# Mutations in a minibinder against glutathione S-transferase

The target is glutathione S-transferase: MKLIGPWFSGYTRRVGITLKLLGIPFEHLPYHAYEQQDLIRPYSPMVKVPALALDDGTILYDSAAIIDYLHEEVGAERALLAPSGLNRRDALQFIGIASAIYGKLSDMYDESIRPPEHQIATIVASLREQALAGFQMLESRAGNGWLVGDALSQADVMVVITWQSASLAFMPDVVHPAAFPKLARLAARAMEIDAFSSTLPFKG

The starting binder, and the first parent, is: MKIVIFTITAEDLGGLTKGEVYELVLHAVVPFFKNVEVSKDITTTGFEVEDENAEEVVKLIREAAKAEGFEGFYSIKVKDAN

Computed backbone of the complex, before any changes:
Amino acid sequence: MKLIGPWFSGYTRRVGITLKLLGIPFEHLPYHAYEQQDLIRPYSPMVKVPALALDDGTILYDSAAIIDYLHEEVGAERALLAPSGLNRRDALQFIGIASAIYGKLSDMYDESIRPPEHQIATIVASLREQALAGFQMLESRAGNGWLVGDALSQADVMVVITWQSASLAFMPDVVHPAAFPKLARLAARAMEIDAFSSTLPFKG
Amino acid sequence: MKIVIFTITAEDLGGLTKGEVYELVLHAVVPFFKNVEVSKDITTTGFEVEDENAEEVVKLIREAAKAEGFEGFYSIKVKDAN
């Protein structure tokens, strides 16, 4: 199977980390949506990443739907999300908060690539404030280990991706280890795992 | 462009894990790097930086190591990116 999209795309990185954690082999096609659209269009007519091309020619879209498919393929015992109960609810809450934060970081990026005369400073300021509030919510809920059930889950995947995108790219001035020590420790733990350390979002 | 190569040279990191050292170094130099690559065991990290910033990046890594207590457990090299 082929994963289309760069590690700079947090949703692509989410699928890549999941494939690696589940031990599913794939070819990575790291095409950028802004400069390599013609390479993406055969897989994704909307130029949306990630896209997952299966060996039978089926192409899956949307990171959440792709991960749901992968979890079904490996079965509930291997899935990185509890099938029911409070551990599932709590993991989905972390994912929901982290995904909302990531959406604000993505909107900040989209504003940053507009011509300077078309950028709206008050929009960026609001997005930064709202993202920061989201990180405060994550920090207050984080413990000293994996986020839910003392095991690595999709909650950790999405939170670490979002943390690293903000702390290493979009908001390093306010999102950093001194301000969010529990999230920093979570990311440090995740970096010991190849799936996280081999997919850093800075290539290209 | 330059590549600043940070290599952990000791197993005992003053009570820190490799992941913790990695996070501290990344955040010390985050204003300056354009790309980062890390080895599978996270022992070696290469930071791609502008030529004029390479000396400041080396300084910031050394200051972070002193402040966080892993001074003497790493080496730094600087090379051209191409």
């Amino acid at each position: 199977m082929k994963l289309i999209g760069p590690w700079f795309s947090g949703y692509t990185r989410r699928v890549g980390i999941t494939l690696k954690l589940l031990g599913i082999p794939f070819e990575h096609l790291p095409y950028h949506a802004y400069e390599q659209q013609d390479l993406i269009r055969p897989y994704s007519p909307m130029v949306k990443v990630p896209a997952l091309a299966l060996d039978d020619g089926t192409i899956l879209y949307d990171s959440a739907a792709i991960i749901d498919y992968l979890h079904e393929e490996v079965g509930a015992e291997r899935a990185l999300l509890a099938p029911s109960g409070l551990n599932r609810r709590d993991a989905l809450q972390f994912i929901g908060i982290a995904s909302a934060i990531y959406g604000k970081l993505s909107d900040m990026y989209d504003e940053s690539i507009r011509p300077p005369e078309h950028q709206i400073a008050t929009i960026v300021a609001s997005l930064r404030e709202q993202a920061l509030a989201g990180f405060q919510m994550l920090e207050s809920r984080a413990g000293n280990g994996w986020l839910v059930g003392d095991a690595l889950s999709q909650a950790d995947v999405m939170v670490v991706i979002t943390w690293q995108s903000a702390s290493l790219a979009f908001m390093p001035d306010v999102v950093h280890p001194a301000a969010f020590p529990k999230l920093a420790r979570l990311a440090a733990r995740a970096m010991e795992i190849d799936a996280f350390s081999s997919t850093l979002p800075f290539k290209g | 462009m330059k590549i600043v190569i940070f290599t952990i040279t000791a197993e005992d990191l003053g009570g820190l894990t490799k992941g913790e050292v990695y996070e501290l170094v990344l955040h010390a130099v985050v204003p300056f790097f354009k790309n980062v690559e890390v080895s599978k065991d996270i022992t070696t990290t290469g930071f791609e930086v502008e030529d004029e910033n390479a000396e400041e990046v080396v300084k910031l890594i050394r200051e972070a190591a002193k402040a966080e207590g892993f001074e003497g457990f790493y080496s730094i090299k600087v090379k051209d990116a191409n």

All structures and binding outcomes described here are computational predictions, not measurements.

1. Does mutating the binder's lysine 18 to arginine, glutamate 23 to arginine and valine 36 to leucine leave its affinity intact? No, predicted affinity drops sharply, and the parent stays. In the parent's first helix, the backbone of Lys18 hydrogen-bonds to target Glu192, and Glu23 rests against target Ala187 and Ala188. Val36, on the binder's second strand, touches target Phe202. The variant cannot be placed reliably on the target, so its contacts are unknown. All three side chains grow, which may crowd the interface, but none can be blamed individually.

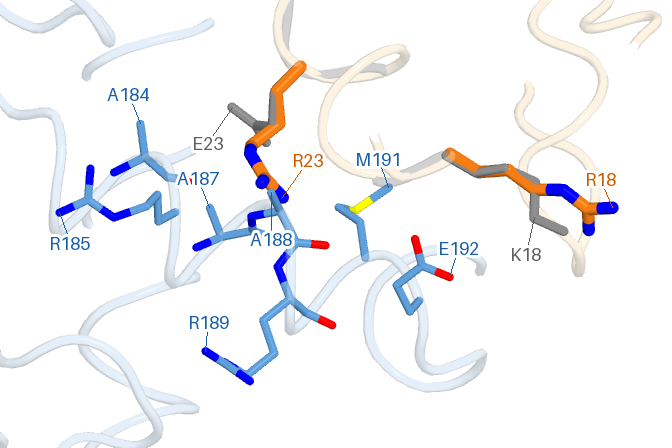
Glutamate 23 to arginine and lysine 18 to arginine are overlaid on the parent's pose, with old side chains in gray, new ones in orange and target residues, including Ala187, Ala188 and Glu192, in blue. Dashes in these pictures mark polar contacts in a single prediction; only those that persist from model to model count as bonds in the text.

2. Should the combination of lysine 18 to aspartate, glutamate 20 to isoleucine and glutamate 23 to lysine be avoided? Yes, predicted binding falls steeply, and the mutations are dropped. In the parent, these helix residues meet target Glu192, Ala188 and Ala187, with Glu20 lying against Ala188. The variant has no dependable binding arrangement. An aspartate near target Glu192 could bring like charges together, although this trial cannot separate that effect from those of the other mutations.

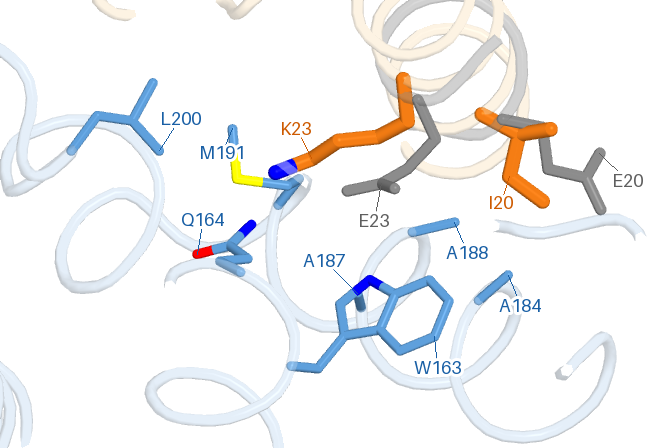
Glutamate 23 to lysine and glutamate 20 to isoleucine are overlaid on the parent's pose near target Trp163, Gln164, Ala187 and Ala188.

3. Does the valine 30 to alanine variant lose affinity for the target? No, it gains predicted affinity and becomes the parent. Val30, in the binder's first helix, touches target Leu168 and Pro172, whereas alanine keeps only the contact with Leu168. Elsewhere, binder Leu26 and Val36 both come to rest on target Leu200. The smaller side chain may let the binder settle more closely onto this hydrophobic surface.

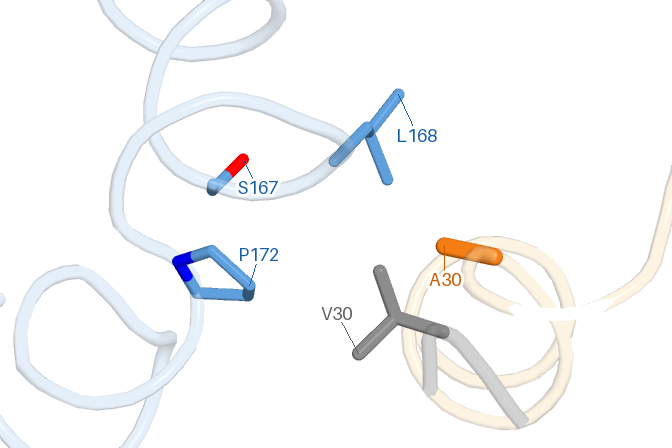
Valine 30 to alanine is shown with target Ser167, Leu168 and Pro172.

4. Does changing valine 36 to glutamate, valine 38 to arginine and isoleucine 42 to methionine weaken or strengthen the association with the target? It greatly weakens the predicted association, so the parent is kept. On the parent's second strand, Val36 sits against target Leu200, and Val38 grazes target Ser197 and Leu200. Ile42, in a binder loop, leans on target Glu192. No trustworthy pose emerges for the variant. Placing charged groups beside a leucine is a plausible cost, since they would shed water without gaining a polar partner, but the methionine may also contribute.

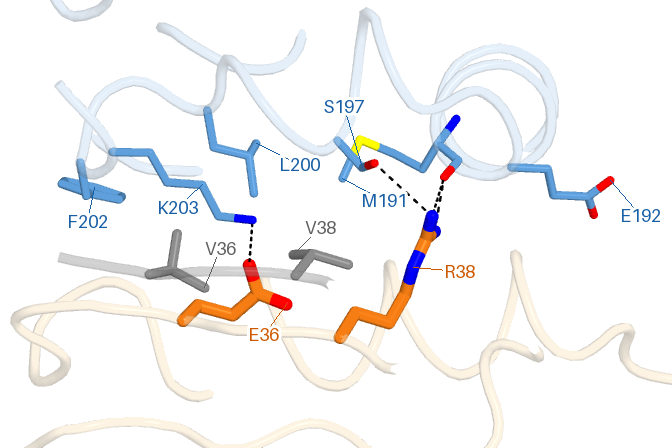
Valine 38 to arginine and valine 36 to glutamate are shown with target Glu192, Ser197, Leu200 and Phe202.

5. Is the phenylalanine 33 to valine variant predicted to be an improvement on the parent? Yes, a large one, and it is carried forward. This binder loop position touches target Phe202 with either side chain. The gains appear in the binder's helix, where Leu26 now reaches target Phe202 and His27 hydrogen-bonds to the backbone of target Pro172. Pairing aromatic rings is often favorable, but here a compact valine seems to preserve the hydrophobic contact while leaving room for its neighbors to fit.

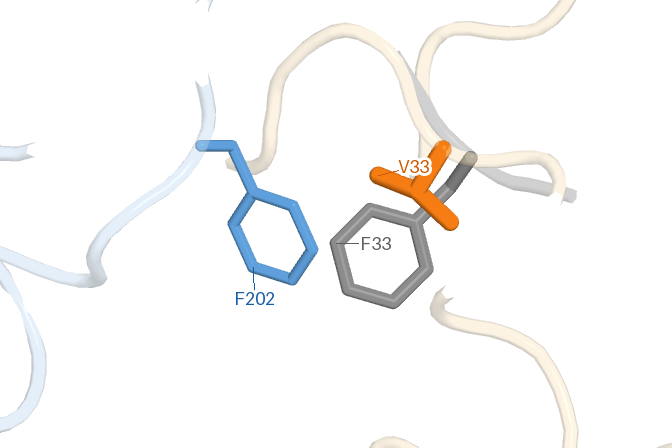
Phenylalanine 33 to valine is shown beside target Phe202.

6. Does mutating tyrosine 22 to phenylalanine, glutamate 23 to lysine and leucine 26 to valine leave affinity intact? No, computed affinity drops a long way, and the parent is unchanged. Along the parent's helix, Tyr22 brushes target Met191, and Leu26 lies on target Leu200 and Phe202. Binder Glu23 at this stage hydrogen-bonds to target Trp163 and Gln164 while still touching Ala187 and Ala188. The variant's placement is too uncertain to give contacts. Lysine cannot accept hydrogen bonds through its side chain as glutamate does, and valine has less reach than leucine, so either could matter, as could the lost tyrosine hydroxyl.

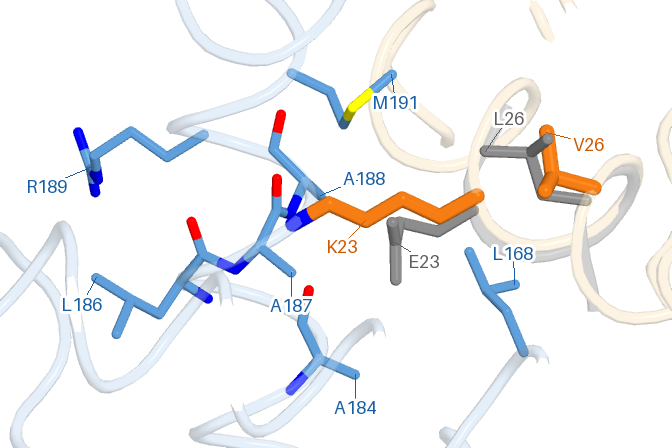
Glutamate 23 to lysine and leucine 26 to valine are overlaid on the parent's pose near target Leu168, Ala187, Ala188 and Met191.

7. Should valine 36 to tryptophan be avoided? Yes, predicted binding is much poorer, and valine stays. Binder Val36 contacts target Leu200 and Phe202, while tryptophan keeps Leu200 and trades Phe202 for Leu168 and Pro201. Binder Leu26 also loses target Phe202, which binder Asn35 now touches. Binder His27 shifts its hydrogen bond from the backbone of target Pro172 to that of Ser167, and its packing moves the opposite way. The bulky ring appears to disturb the surrounding fit by more than its new contacts can repay.

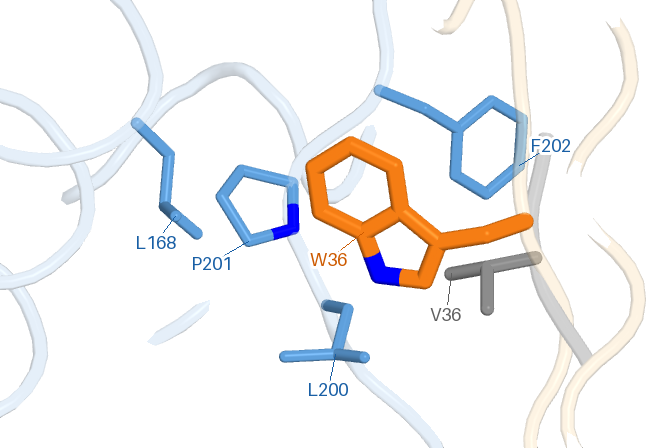
Valine 36 to tryptophan is shown with target Leu168, Leu200, Pro201 and Phe202.

8. Does the variant with threonine 17 to serine, glycine 19 to alanine and isoleucine 42 to leucine lose affinity for the target? Yes, much of the predicted affinity is lost, and the variant is set aside. All three parent residues gather around target Glu192: Thr17 skims it from a loop, Ile42 presses on it from another, and the backbone of Gly19 hydrogen-bonds to it from the helix. Though the mutations look mild, they leave no credible docked arrangement. An added methyl group at position 19 might obstruct the backbone's approach to the glutamate, but the trial does not isolate it.

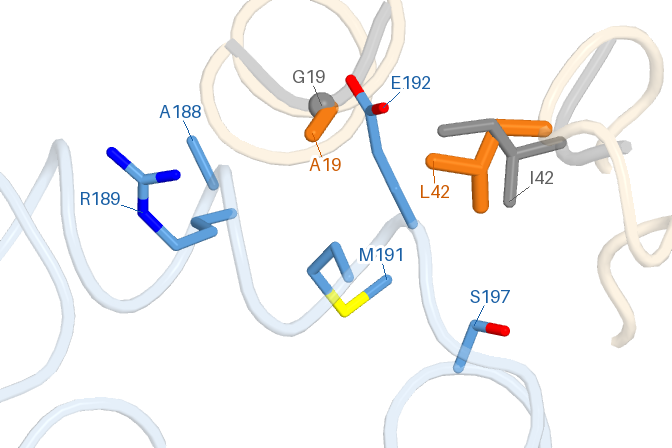
Isoleucine 42 to leucine and glycine 19 to alanine are overlaid on the parent's pose near target Ala188, Met191, Glu192 and Ser197.

9. Does changing tyrosine 22 to leucine, leucine 24 to lysine and lysine 34 to arginine weaken or strengthen the association? It strengthens the modelled association, and all three mutations enter the parent. In the binder's helix, Leu22 sits against target Met191, which tyrosine only brushes, while Lys24 gives up leucine's contact with target Pro177 and finds no steady partner. On the second strand, Arg34 keeps lysine's backbone-to-backbone hydrogen bond with target Gly204, and also packs against that residue and bonds to its backbone through the side chain. Binder His27 gains a hydrogen bond to target Ser167 and contact with Leu168, but loses its bond to Pro172 and contact with His176. Binder Glu23 loses its bond to target Trp163. Closer contact at Met191 and Gly204 may outweigh the losses, though the credit belongs to the set as a whole.

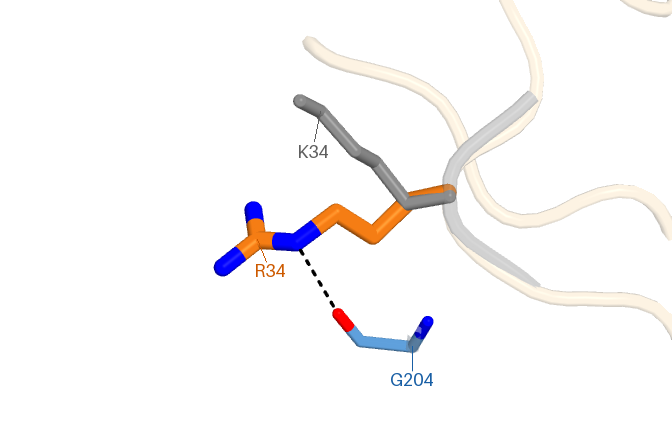
Lysine 34 to arginine is shown beside target Gly204.

10. Is the arginine 34 to glutamine variant predicted to improve on the parent? No, it is a large step backward, and arginine stays. Binder Arg34 holds Gly204, the last residue of the target sequence, through hydrogen bonds and packing. With glutamine, the binder has no reliable position on the target. Glutamine could in principle make the same backbone bond, so the loss suggests that the length or positive charge shared by lysine and arginine matters here.

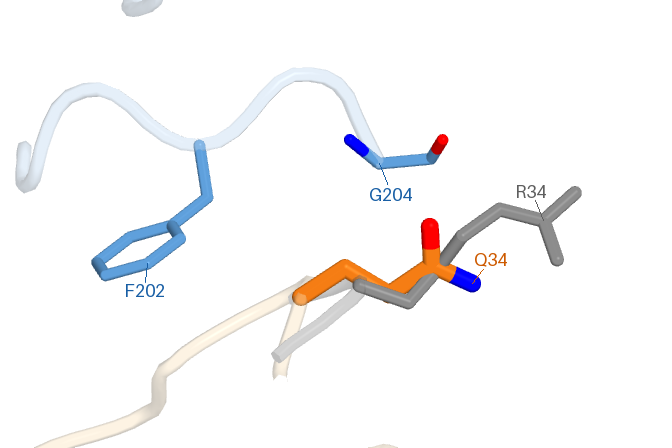
Arginine 34 to glutamine is overlaid on the parent's pose near target Phe202 and Gly204.

11. Does mutating glutamate 23 to proline, leucine 26 to asparagine and arginine 34 to methionine leave affinity intact? No, expected affinity falls sharply, and the parent stands. In the parent, Glu23 hydrogen-bonds to target Gln164 and touches Ala187, Ala188 and Met191. Binder Leu26 covers target Leu200 and Phe202, and binder Arg34 holds target Gly204. The variant yields no pose worth interpreting, and each mutation is suspect: proline tends to break a helix, asparagine puts a polar group on a hydrophobic patch, and methionine removes the charge at position 34.

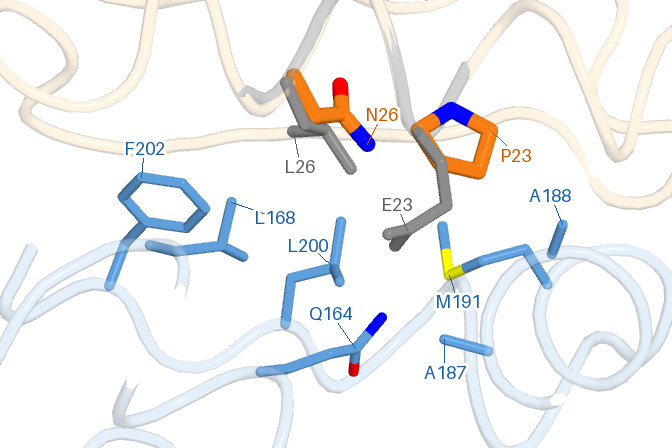
Glutamate 23 to proline and leucine 26 to asparagine are overlaid on the parent's pose near target Gln164, Ala188, Met191, Leu200 and Phe202.

12. Should glutamate 23 to methionine be avoided? No, it boosts predicted binding and is carried forward. Methionine gives up glutamate's hydrogen bond to target Gln164 and its contact with Ala187, but still lies against Ala188 and Met191. Binder His27 also gains contact with target Trp163. A flexible, uncharged side chain probably suits this largely nonpolar stretch of target helix, where a hydrogen bond may not repay the cost of partly burying a charge.

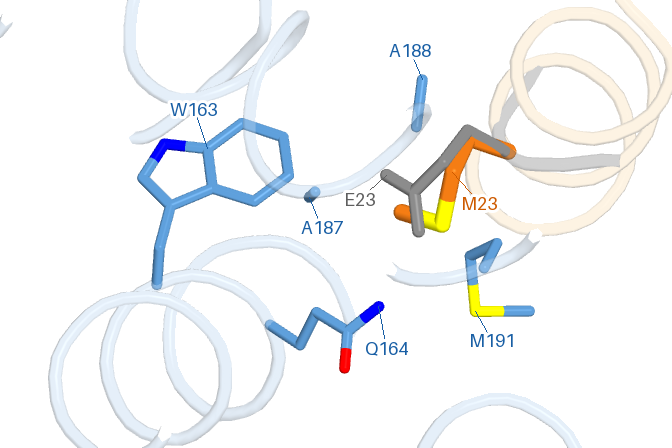
Glutamate 23 to methionine is shown with target Trp163, Gln164, Ala187, Ala188 and Met191.

13. Does the leucine 26 to isoleucine variant lose affinity for the target? No, predicted affinity is roughly preserved, but without a clear gain the parent keeps leucine. Isoleucine still touches target Phe202 and exchanges Leu200 for Leu168, while binder His27 loses its hydrogen bond to target Ser167. The hydrophobic patch seems able to accept a differently branched side chain of the same size.

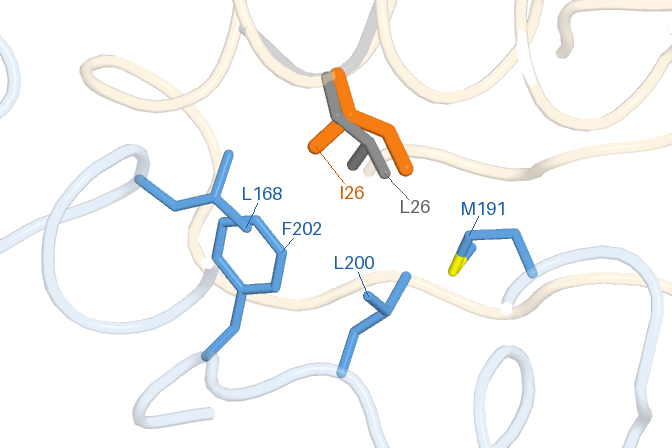
Leucine 26 to isoleucine is shown with target Leu168, Met191, Leu200 and Phe202.

14. Does the glycine 19 to isoleucine variant weaken or strengthen the association with the target? It severely weakens the computed association, and glycine stays. The backbone of binder Gly19 hydrogen-bonds to target Glu192 in the parent, whereas the variant cannot be positioned with any certainty. A branched side chain probably blocks the close approach that glycine allows. This agrees with trial 8, although the alanine there comes with other mutations.

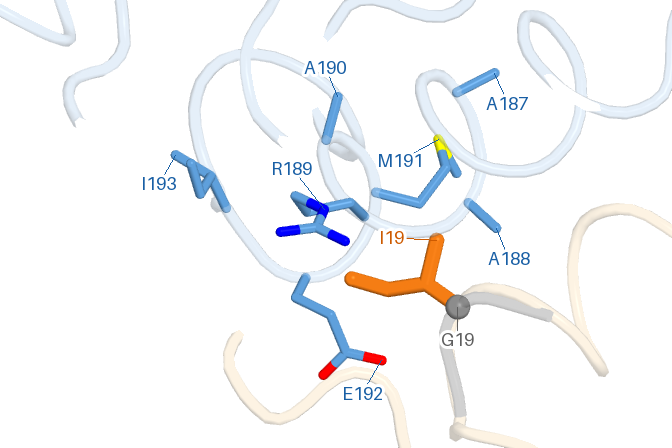
Glycine 19 to isoleucine is overlaid on the parent's pose near target Ala188, Arg189, Met191 and Glu192.

15. Is the asparagine 35 to leucine variant predicted to be an improvement on the parent? No, the two are roughly equal, and asparagine is retained. On the binder's second strand, Asn35 makes only glancing contact with target Phe202 and Gly204, while leucine rests against Gly204. A glycine at the end of a chain offers little hydrophobic surface, which may be why the closer contact brings no clear benefit.

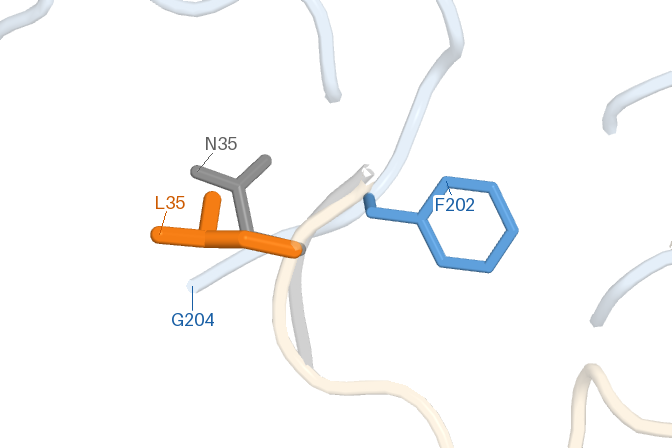
Asparagine 35 to leucine is shown with target Phe202 and Gly204.

The best design overall comes from trial 12 and is predicted to bind far better than the start. It carries tyrosine 22 to leucine, glutamate 23 to methionine, leucine 24 to lysine, valine 30 to alanine, phenylalanine 33 to valine and lysine 34 to arginine.

Its sequence is: MKIVIFTITAEDLGGLTKGEVLMKVLHAVAPFVRNVEVSKDITTTGFEVEDENAEEVVKLIREAAKAEGFEGFYSIKVKDAN

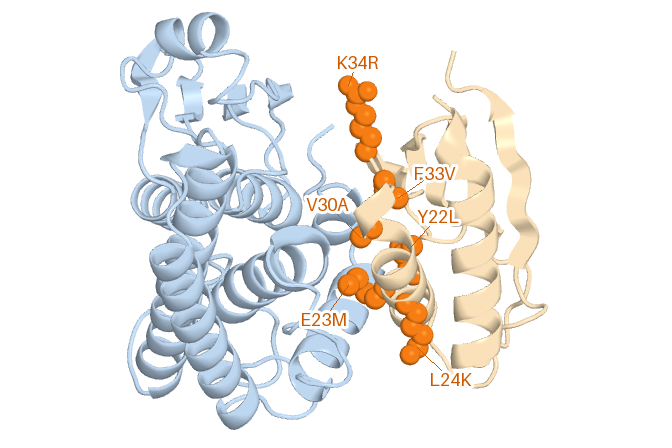
The whole final complex is shown with the target in pale blue, the binder in pale orange and the side chains that differ from the start as orange spheres.

What does this target want from a binder? The predictions favor small or medium aliphatic side chains against the target's Leu168, Leu200 and Phe202. On the binder, that means leucine or isoleucine at 26, alanine at 30 and valine at 33 and 36. Extra bulk is best avoided here, since valine at 30, phenylalanine at 33 and tryptophan at 36 each fare worse than the smaller residue. Against target Ala188 and Met191, the predictions favor methionine over glutamate at binder position 23. Leucine at 22 also fits there, though it is tested only as part of a set. Binder His27 reaches target Trp163, Ser167, Leu168 and Pro177, but no trial tests a replacement.

Hydrogen bonds flank this hydrophobic center. The backbone of binder Lys18 and Gly19 meets target Glu192, and the predictions favor keeping glycine at 19. Binder position 34 pairs with target Gly204 and appears to need a long, positively charged side chain, with glutamine a poor substitute. Positive charge or proline at 23, a shorter or polar residue at 26, and charges at 36 and 38 also look unfavorable, although the evidence against them comes only from combined mutations.